# Mutating a minibinder against a Papaver ubiquitin-like domain-containing protein

The target is a ubiquitin-like domain-containing protein from Papaver, possibly just one domain of it.

Target sequence: MSGNPGEATEHAGFISLKIKSNDGIEVFFWTKRNIKLLKLMIAYCDRKELDINTIVFLMDGTAIKAEQTPDELQLEDGDEIDAFEQQI

Starting minibinder sequence: SRRRRIRRIARRIRRIMNRIRRRRLSRRQRRRLRRIIRRIYIILAALSKDGIAIQTPGNFALLNEEGEDLSEEEAEEYEEMLEEELEELEELLQ

Here is the predicted structure of the unmutated complex.
């Protein structure tokens, strides 16, 4: 049964967050719940070779701010974040 | 160095995952695989600076930077756990 006590401790203070871009490519982050999301945004943009100043990160349509943490946003394991390139 | 050791482990995991991708796995094997991969990424996140590990399509995530708050003892424990997960991965190929 996959619901045993060991499964409940899998997080160890970490959650997975899915970042999905317009191109349909998904990137998964495993991260602490108290990390500032700026660090996640930097890591994403570095991996994708993107300019962080041109990307907007949204959770349920609301812009995520760099100083926020997963705990402050009450993010849960498996939650999705959308990343959009801001067109000019 | 710790970064070099972890890179070596990550390359080995990538090679195993490429072999697994070429296999037809049962639903039970796929479920087991997903659990192993999740545990591996949690361990890699614990070993990394800021506690972040990244998984991209078709590529195994690498540590961005070494963990800054881990003692050598703590890091060794996580590395041992990672080796155990590698063994679990190899069992799926048999």
């Amino acid at each position: 049964m996959s619901g045993n006590p060991g499964e409940a401790t899998e997080h160890a203070g970490f959650i997975s967050l899915k970042i999905k871009s317009n191109d349909g490519i998904e990137v998964f982050f495993w991260t602490k719940r108290n990390i500032k999301l700026l660090k996640l945004m930097i890591a994403y943009c570095d991996r994708k070779e993107l300019d962080i100043n041109t990307i907007v990160f949204l959770m349920d349509g609301t812009a995520i701010k760099a100083e926020q943490t997963p705990d402050e946003l009450q993010l849960e394991d498996g939650d999705e974040i959308d990343a959009f390139e801001q067109q000019i | 160095s710790r970064r070099r050791r972890i890179r070596r482990i990550a390359r080995r995991i990538r090679r195993i995952m490429n072999r697994i991708r070429r296999r037809r796995l049962s639903r039970r094997q796929r479920r087991r695989l997903r659990r192993i991969i999740r545990r591996i990424y949690i361990i890699l996140a614990a070993l990394s600076k800021d506690g972040i590990a990244i998984q991209t399509p078709g590529n195994f995530a690498l540590l961005n930077e070494e963990g800054e708050d881990l003692s050598e003892e703590e890091a060794e424990e996580y590395e041992e756990m990672l080796e155990e997960e590698l063994e679990e991965l190899e069992e799926l190929l048999q």

Every structure and binding outcome here comes from computation, and nothing has been measured.

## Step 1: Gly51Ala + Thr56Ile

The binder's loop residue Gly51 only grazes target Phe14, Trp30, Thr31 and Lys32, while Thr56, on its first strand, rests against target Val27. What happens with Gly51Ala + Thr56Ile?

Predicted affinity decreases sharply, and no reliable binding pose emerges. Isoleucine seems a natural partner for valine, but the loop may need glycine's backbone freedom. Either mutation could be responsible.

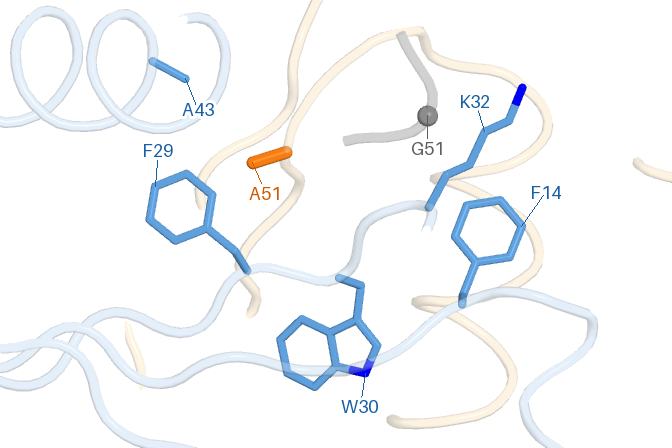
Gly51Ala near target Phe14, Trp30 and Lys32, with the old residue in gray, the new in orange and target residues in blue. These views use one predicted model apiece and draw its polar contacts as dashes; the description keeps to bonds found in a majority of the models.

## Step 2: Ile54Glu + Thr56Glu + Pro57Asn

Binder Ile54 lies against target Phe29, Ala43 and Arg47, Thr56 against target Val27, and Pro57 against target Ile25 and Glu26. How does a more polar stretch, Ile54Glu + Thr56Glu + Pro57Asn, fare?

The result is a large decrease in predicted affinity, with no dependable pose. Glutamate might pair with target Arg47, but placing charges against this largely nonpolar surface probably costs more than it returns.

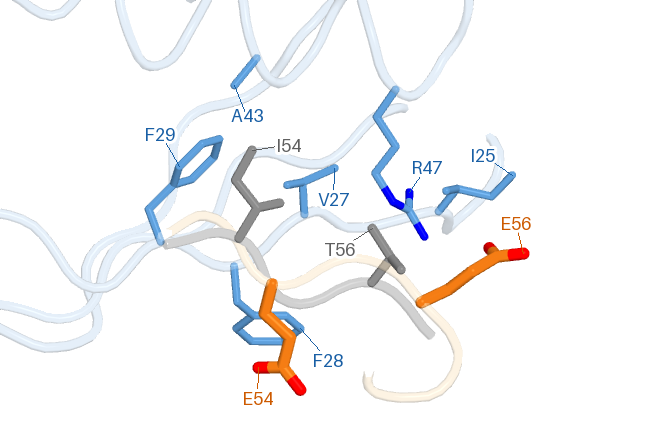
Ile54Glu and Thr56Glu beside target Val27, Phe29, Ala43 and Arg47.

## Step 3: Tyr41Met + Ala46Leu + Leu63Tyr

On the binder's second helix, Tyr41 touches target Trp30 and Ala46 touches target Phe14. Loop residue Leu63 has no lasting target contact. What does Tyr41Met + Ala46Leu + Leu63Tyr do?

Predicted affinity increases, and this becomes the best design so far. Met41 and Leu46 keep the same aromatic partners, while Tyr63 meets target Ala43 and hydrogen bonds to target Asp46. Binder Ile42 gains target His11, and the Gly51 backbone bonds to target Thr31. Meanwhile, binder Ala45, Ile54 and Pro57 slip away from target Trp30, Ala43 and Glu26, respectively.

Leucine may cover more of the Phe14 ring, and tyrosine appears to extend the interface, though the three mutations share the credit.

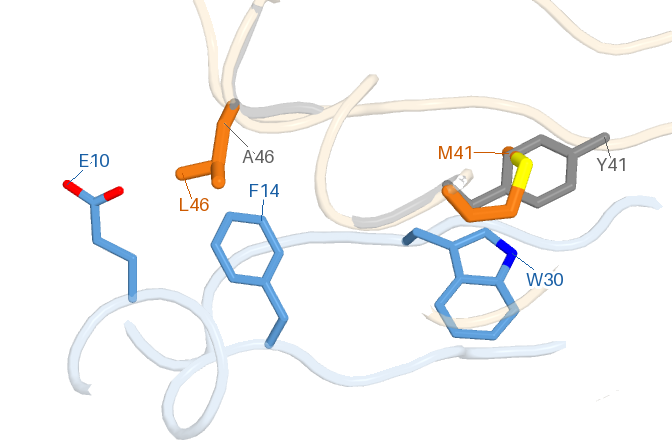
Ala46Leu and Tyr41Met with target Glu10, Phe14 and Trp30.

## Step 4: Asp50Trp + Gln55Lys

The binder's Asp50, in a loop, forms a salt bridge with target Lys39. Its Gln55 pairs backbone to backbone with target Phe28 and hydrogen bonds to target Trp30. Where does Asp50Trp + Gln55Lys lead?

Predicted affinity decreases steeply, leaving the pose uncertain. Tryptophan cannot form the salt bridge, and lysine's side chain cannot accept a hydrogen bond as glutamine's can. Both losses may matter.

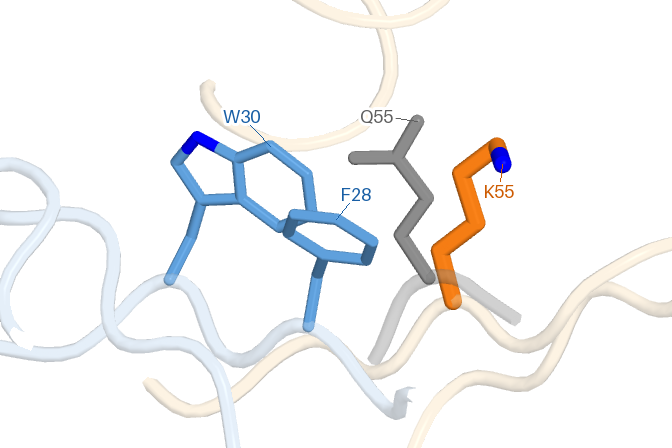
Gln55Lys next to target Phe28 and Trp30.

## Step 5: Gln55Phe + Tyr63Phe

Binder Gln55 bonds to target Phe28 and Trp30, and Tyr63 touches target Ala43 and bonds to target Asp46. How does the design respond to Gln55Phe + Tyr63Phe?

No convincing complex is found, and predicted affinity decreases greatly. Phenylalanine lacks both glutamine's amide and tyrosine's hydroxyl, so the likely cost is side-chain hydrogen bonding. Aromatic neighbors on the target do not guarantee that another ring will fit.

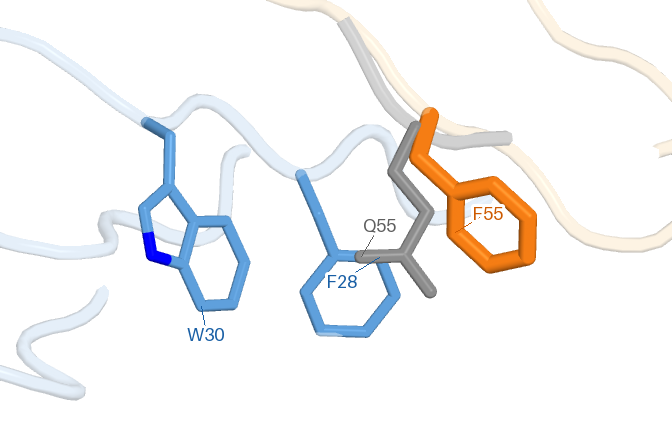
Gln55Phe alongside target Phe28 and Trp30.

## Step 6: Ala45Ser + Tyr63Leu + Glu77Leu

The binder's Ala45 sits against target Phe14, and Tyr63 against target Ala43 and Asp46. Its Glu77, on the third helix, makes no steady target contact. What follows from Ala45Ser + Tyr63Leu + Glu77Leu?

A large decrease in predicted affinity follows, without a credible pose. Serine may suit the ring poorly, and leucine gives up the bond to target Asp46. The starting design binds in the model with Leu63, however, so that reversal seems an incomplete explanation.

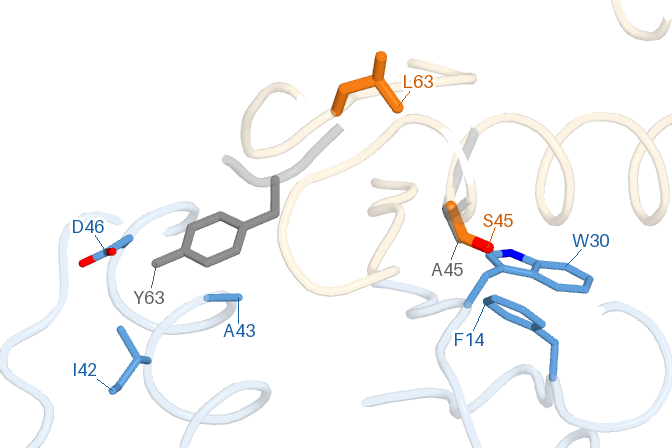
Tyr63Leu and Ala45Ser with target Phe14, Trp30, Ala43 and Asp46.

## Step 7: Ala45Leu + Pro57Ile

Binder Ala45 contacts target Phe14, while Pro57 now just brushes target Ile25 and Glu26. What is the effect of the larger side chains in Ala45Leu + Pro57Ile?

Predicted affinity decreases heavily, and the binder has no settled placement. Together with the serine variant, this suggests that position 45 prefers something both small and nonpolar. Losing proline's constraint on the loop could also contribute.

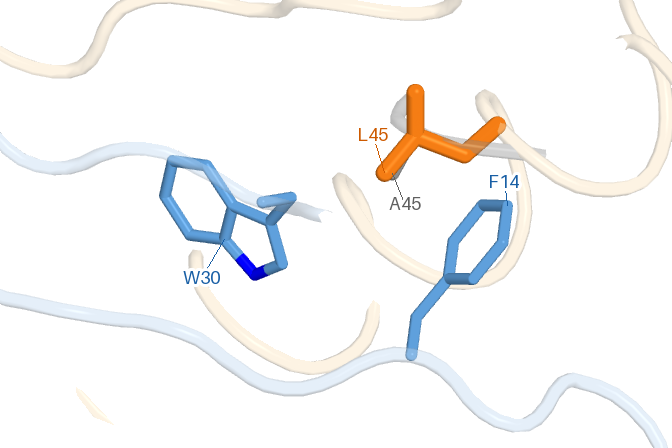
Ala45Leu facing target Phe14 and Trp30.

## Step 8: Ile42Met + Ala61Met

The binder's Ile42 nestles against target His11 and Phe14, and Ala61, on its second strand, lightly touches target Arg47. What comes of Ile42Met + Ala61Met?

There is no trustworthy pose, and the decrease in predicted affinity is large. Methionine keeps position 42 nonpolar but replaces a compact, branched shape with a flexible one. At position 61, it may simply be too long.

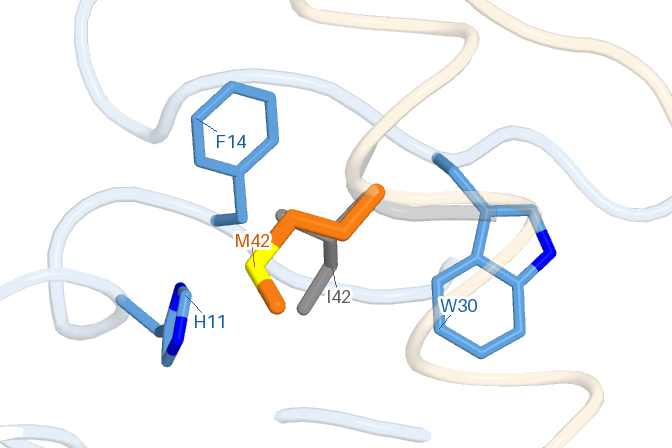
Ile42Met among target His11, Phe14 and Trp30.

## Step 9: Ala10Leu + Phe60Val

Neither Ala10, on the binder's first helix, nor Phe60, on its second strand, keeps contact with the target. What does Ala10Leu + Phe60Val change?

Predicted affinity increases greatly, making this the best design so far. The new residues also stay clear of the target, so contacts do not explain the gain. Valine favors strands and leucine packs well in helices, so the pair may steady the binder's own fold.

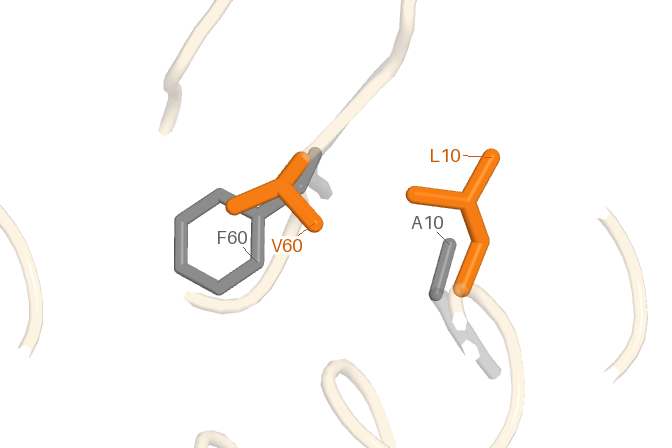
Ala10Leu and Phe60Val, with no target residue near enough to show.

## Step 10: Ile54Asp + Gln55Val

Binder Ile54 leans on target Phe29 and Arg47, and neighboring Gln55 bonds to target Phe28 and Trp30. How does Ile54Asp + Gln55Val turn out?

Predicted affinity decreases markedly, with no well-defined pose. As in step 2, an acid near target Arg47 seems a poor trade for nonpolar packing. Valine could keep the backbone pairing, but it has no side-chain group to hydrogen bond with.

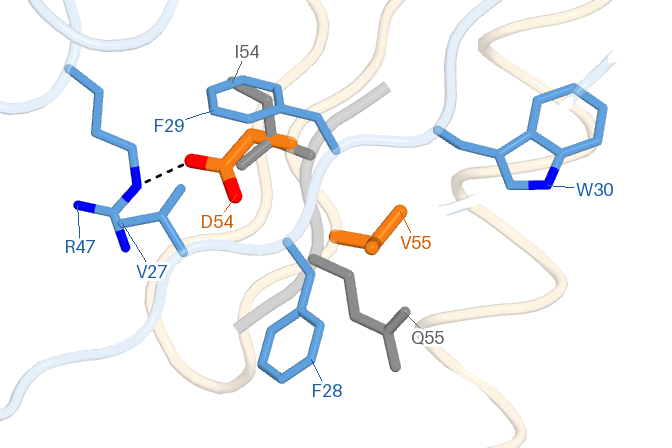
Ile54Asp and Gln55Val against target Phe28, Phe29, Trp30 and Arg47.

## Step 11: Gly51Ser + Ile54Thr + Gln55Asn

The backbone of binder Gly51 bonds to target Thr31. Ile54 contacts target Phe29 and Arg47, and Gln55 engages target Phe28 and Trp30. What happens with the chemically modest Gly51Ser + Ile54Thr + Gln55Asn?

Again predicted affinity decreases sharply, and the pose is unresolved. Serine restricts the loop, threonine offers less nonpolar surface, and asparagine holds its amide on a shorter arm. Any of these could upset a close fit.

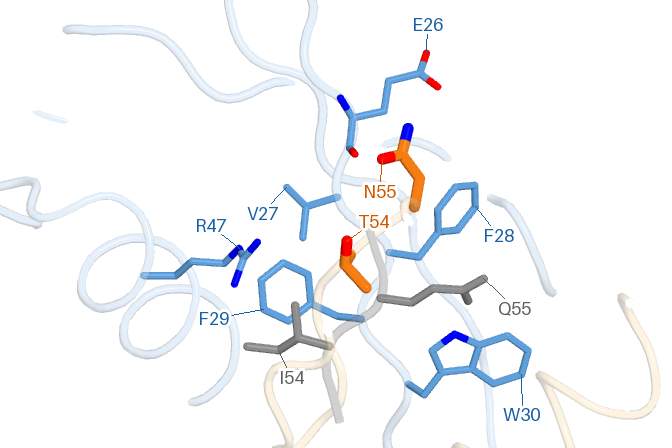
Ile54Thr and Gln55Asn near target Phe28, Phe29, Trp30 and Arg47.

## Step 12: Ala53Lys + Tyr63Leu

Ala53, on the binder's first strand, pairs with the backbone of target Trp30. Binder Tyr63 lies on target Ala43 and Asp46, hydrogen bonding to the latter. What does Ala53Lys + Tyr63Leu bring?

It brings a steep decrease in predicted affinity and no reliable complex. Lysine can make the same backbone bonds as alanine, so its bulk or charge is the likelier problem, possibly compounded by losing the tyrosine.

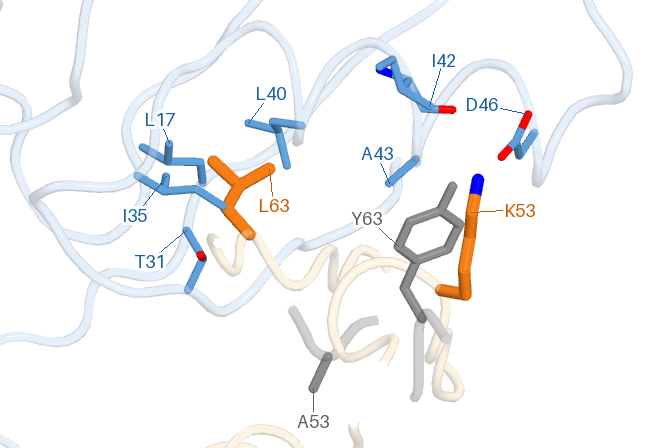
Tyr63Leu and Ala53Lys with target Thr31, Ile35, Ala43 and Asp46.

## Step 13: Met41Lys + Leu46Gln

Binder Met41 and Leu46 cover target Trp30 and Phe14, respectively. How do those rings respond to Met41Lys + Leu46Gln?

Predicted affinity decreases greatly, and no clear pose remains. The replacements are similar in size but charged or polar, which suggests that this helix face relies on hydrophobic contact.

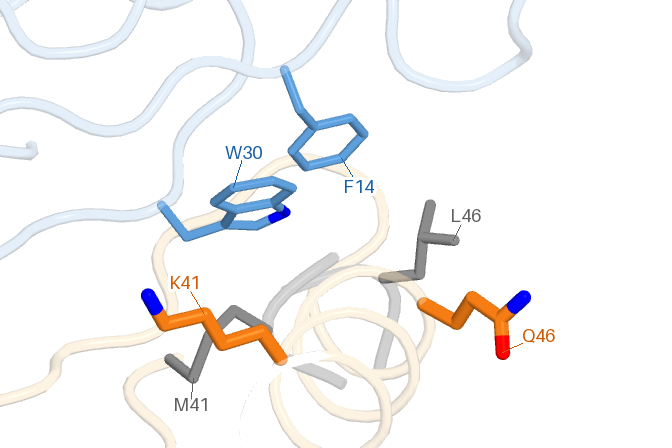
Leu46Gln and Met41Lys beside target Phe14 and Trp30.

## Step 14: Ala53Phe + Tyr63His

Binder Ala53 pairs with the target Trp30 backbone, and Tyr63 contacts target Ala43 and Asp46. What is the outcome of Ala53Phe + Tyr63His?

The binder cannot be placed with confidence, and predicted affinity decreases by a wide margin. Like lysine, phenylalanine may crowd position 53, while histidine may be too short to reproduce tyrosine's bond. Both variants at position 53 also alter Tyr63, so the causes remain entangled.

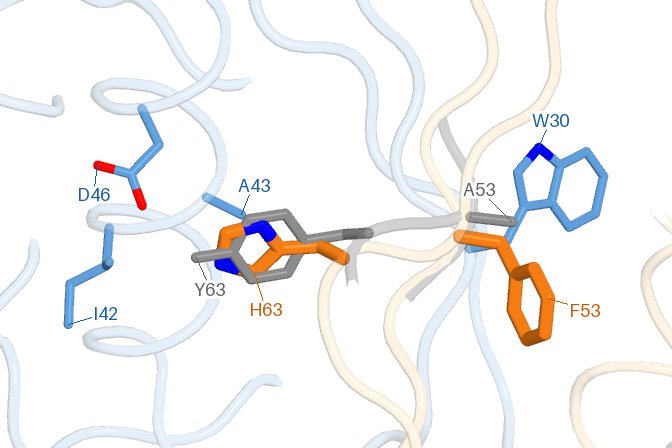
Tyr63His and Ala53Phe near target Trp30, Ala43 and Asp46.

## Step 15: Arg38Lys + Tyr63Glu

Arg38, on the binder's second helix, rests on target Trp30 and forms a salt bridge with target Asp77. Binder Tyr63 touches target Ala43 and bonds to target Asp46. How does Arg38Lys + Tyr63Glu compare?

Predicted affinity decreases sharply, although a pose survives. Lys38 still touches target Trp30 but loses the salt bridge despite keeping its charge, perhaps because it is shorter. Glu63 still touches target Ala43 but brings a negative charge close to target Asp46, probably causing repulsion.

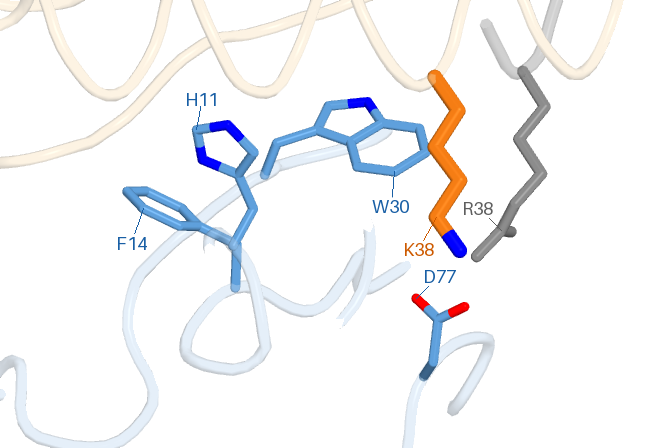
Arg38Lys with target His11, Phe14, Trp30 and Asp77.

## Step 16: Arg23Phe + Ile36Leu + Tyr63Pro

The binder's Arg23, in a loop, and Ile36, on the second helix, have no regular target partners. Its Tyr63 contacts target Ala43 and Asp46. What results from Arg23Phe + Ile36Leu + Tyr63Pro?

Predicted affinity decreases. Phe23 and Leu36 remain off the interface, while Pro63 keeps target Ala43 and loses target Asp46. The missing hydrogen bond is a plausible cost, though the modelled complex can form without it.

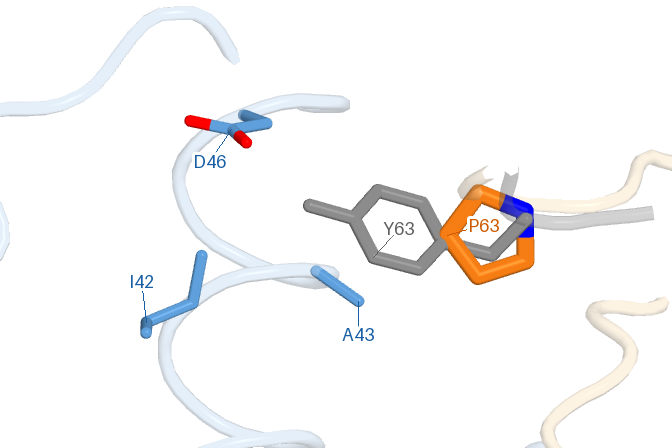
Tyr63Pro next to target Ile42, Ala43 and Asp46.

## Step 17: Met17Leu + Leu62Met

Met17, on the binder's first helix, and Leu62, on its second strand, make no sustained contact with the target. What does the exchange Met17Leu + Leu62Met do?

Predicted affinity increases, and the pair is carried into the best design so far. Neither new residue engages the target, and binder Ile52 even loses touch with target Phe29. The contacts leave the gain unexplained, but better packing within the binder is one possibility.

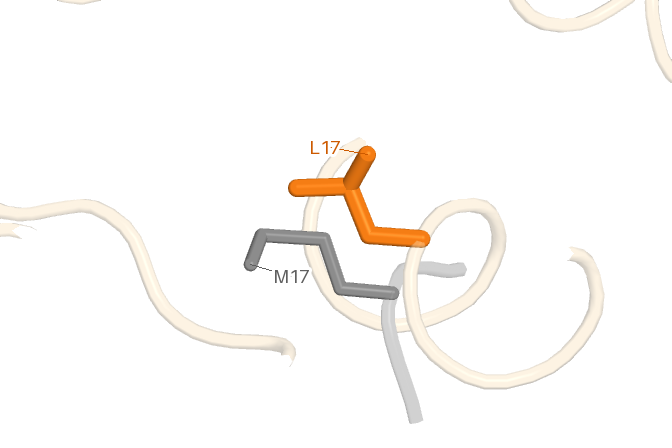
Met17Leu, with no target residue close enough to appear.

## Step 18: Ile52Leu + Tyr63Trp

Binder loop residue Ile52 lies against target Ile35 and Lys39. Binder Tyr63 lies against target Ala43 and Asp46, with a hydrogen bond to the aspartate. How does Ile52Leu + Tyr63Trp fare?

The outcome is a decrease in predicted affinity. Leu52 keeps target Lys39 and trades target Ile35 for Phe29. Trp63 spreads across target Ile42, Ala43 and Asp46 but lacks the hydrogen bond. Elsewhere, binder Ile42 leaves target Phe14, and Gly51 loses its bond to target Thr31. The broader ring apparently does not make up for these losses.

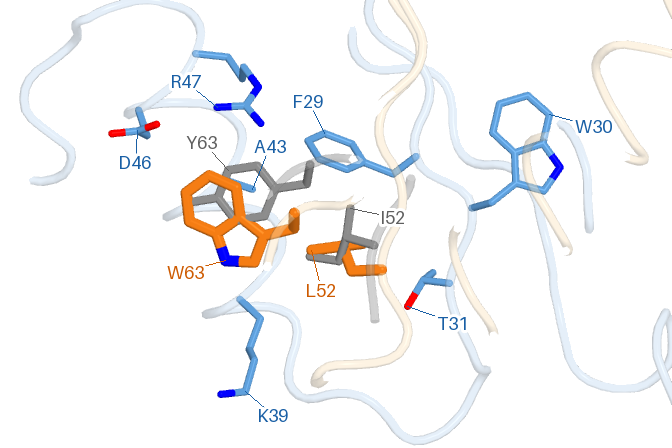
Ile52Leu and Tyr63Trp with target Phe29, Lys39, Ala43 and Asp46.

## What this target wants from a binder

The best design overall comes from step 17 and carries Ala10Leu + Met17Leu + Tyr41Met + Ala46Leu + Phe60Val + Leu62Met + Leu63Tyr. Its interface is modelled with confidence, and its predicted affinity is far above that of the starting design.

Final sequence: SRRRRIRRILRRIRRILNRIRRRRLSRRQRRRLRRIIRRIMIILALLSKDGIAIQTPGNVAMYNEEGEDLSEEEAEEYEEMLEEELEELEELLQ

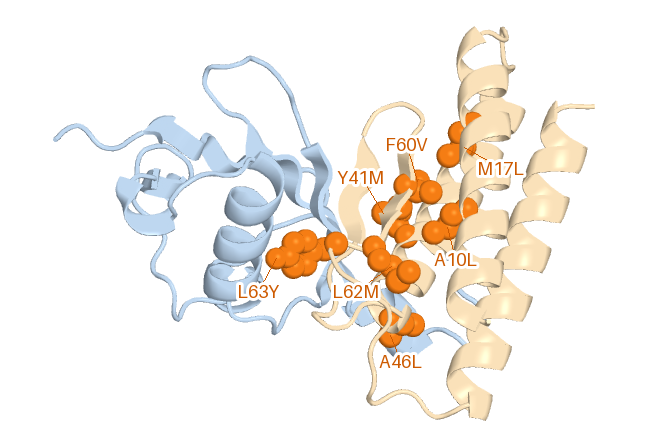
The final complex, with the target in pale blue, the binder in pale orange and side chains that differ from the start as orange spheres.

Because every step combines mutations, preferences at single positions are inferences. On the binder's helix, the predictions favor nonpolar residues over the target's rings: Met41 on target Trp30, and branched Ile42, small Ala45 and Leu46 around target Phe14. Arg38 suits the edge of this patch, where it reaches target Asp77.

They also favor a binder strand paired with the target backbone, with small Ala53 opposite target Trp30 and Gln55 opposite target Phe28, also bonding to Trp30. Hydrophobic Ile54 meets target Phe29 and Arg47, and Thr56 meets target Val27. The preceding binder loop does best with flexible Gly51 by target Thr31 and Ile52 against target Ile35 and Lys39. At binder position 63, tyrosine offers both packing on target Ala43 and a hydrogen bond to target Asp46.

The predictions argue against polar replacements at binder positions 41, 45, 46 and 54, bulk at 45, 51 and 53, replacing Gln55, and a negative charge beside target Asp46. Away from the interface, they favor Leu10 with Val60 and Leu17 with Met62, which may support the fold that holds these contacts in place.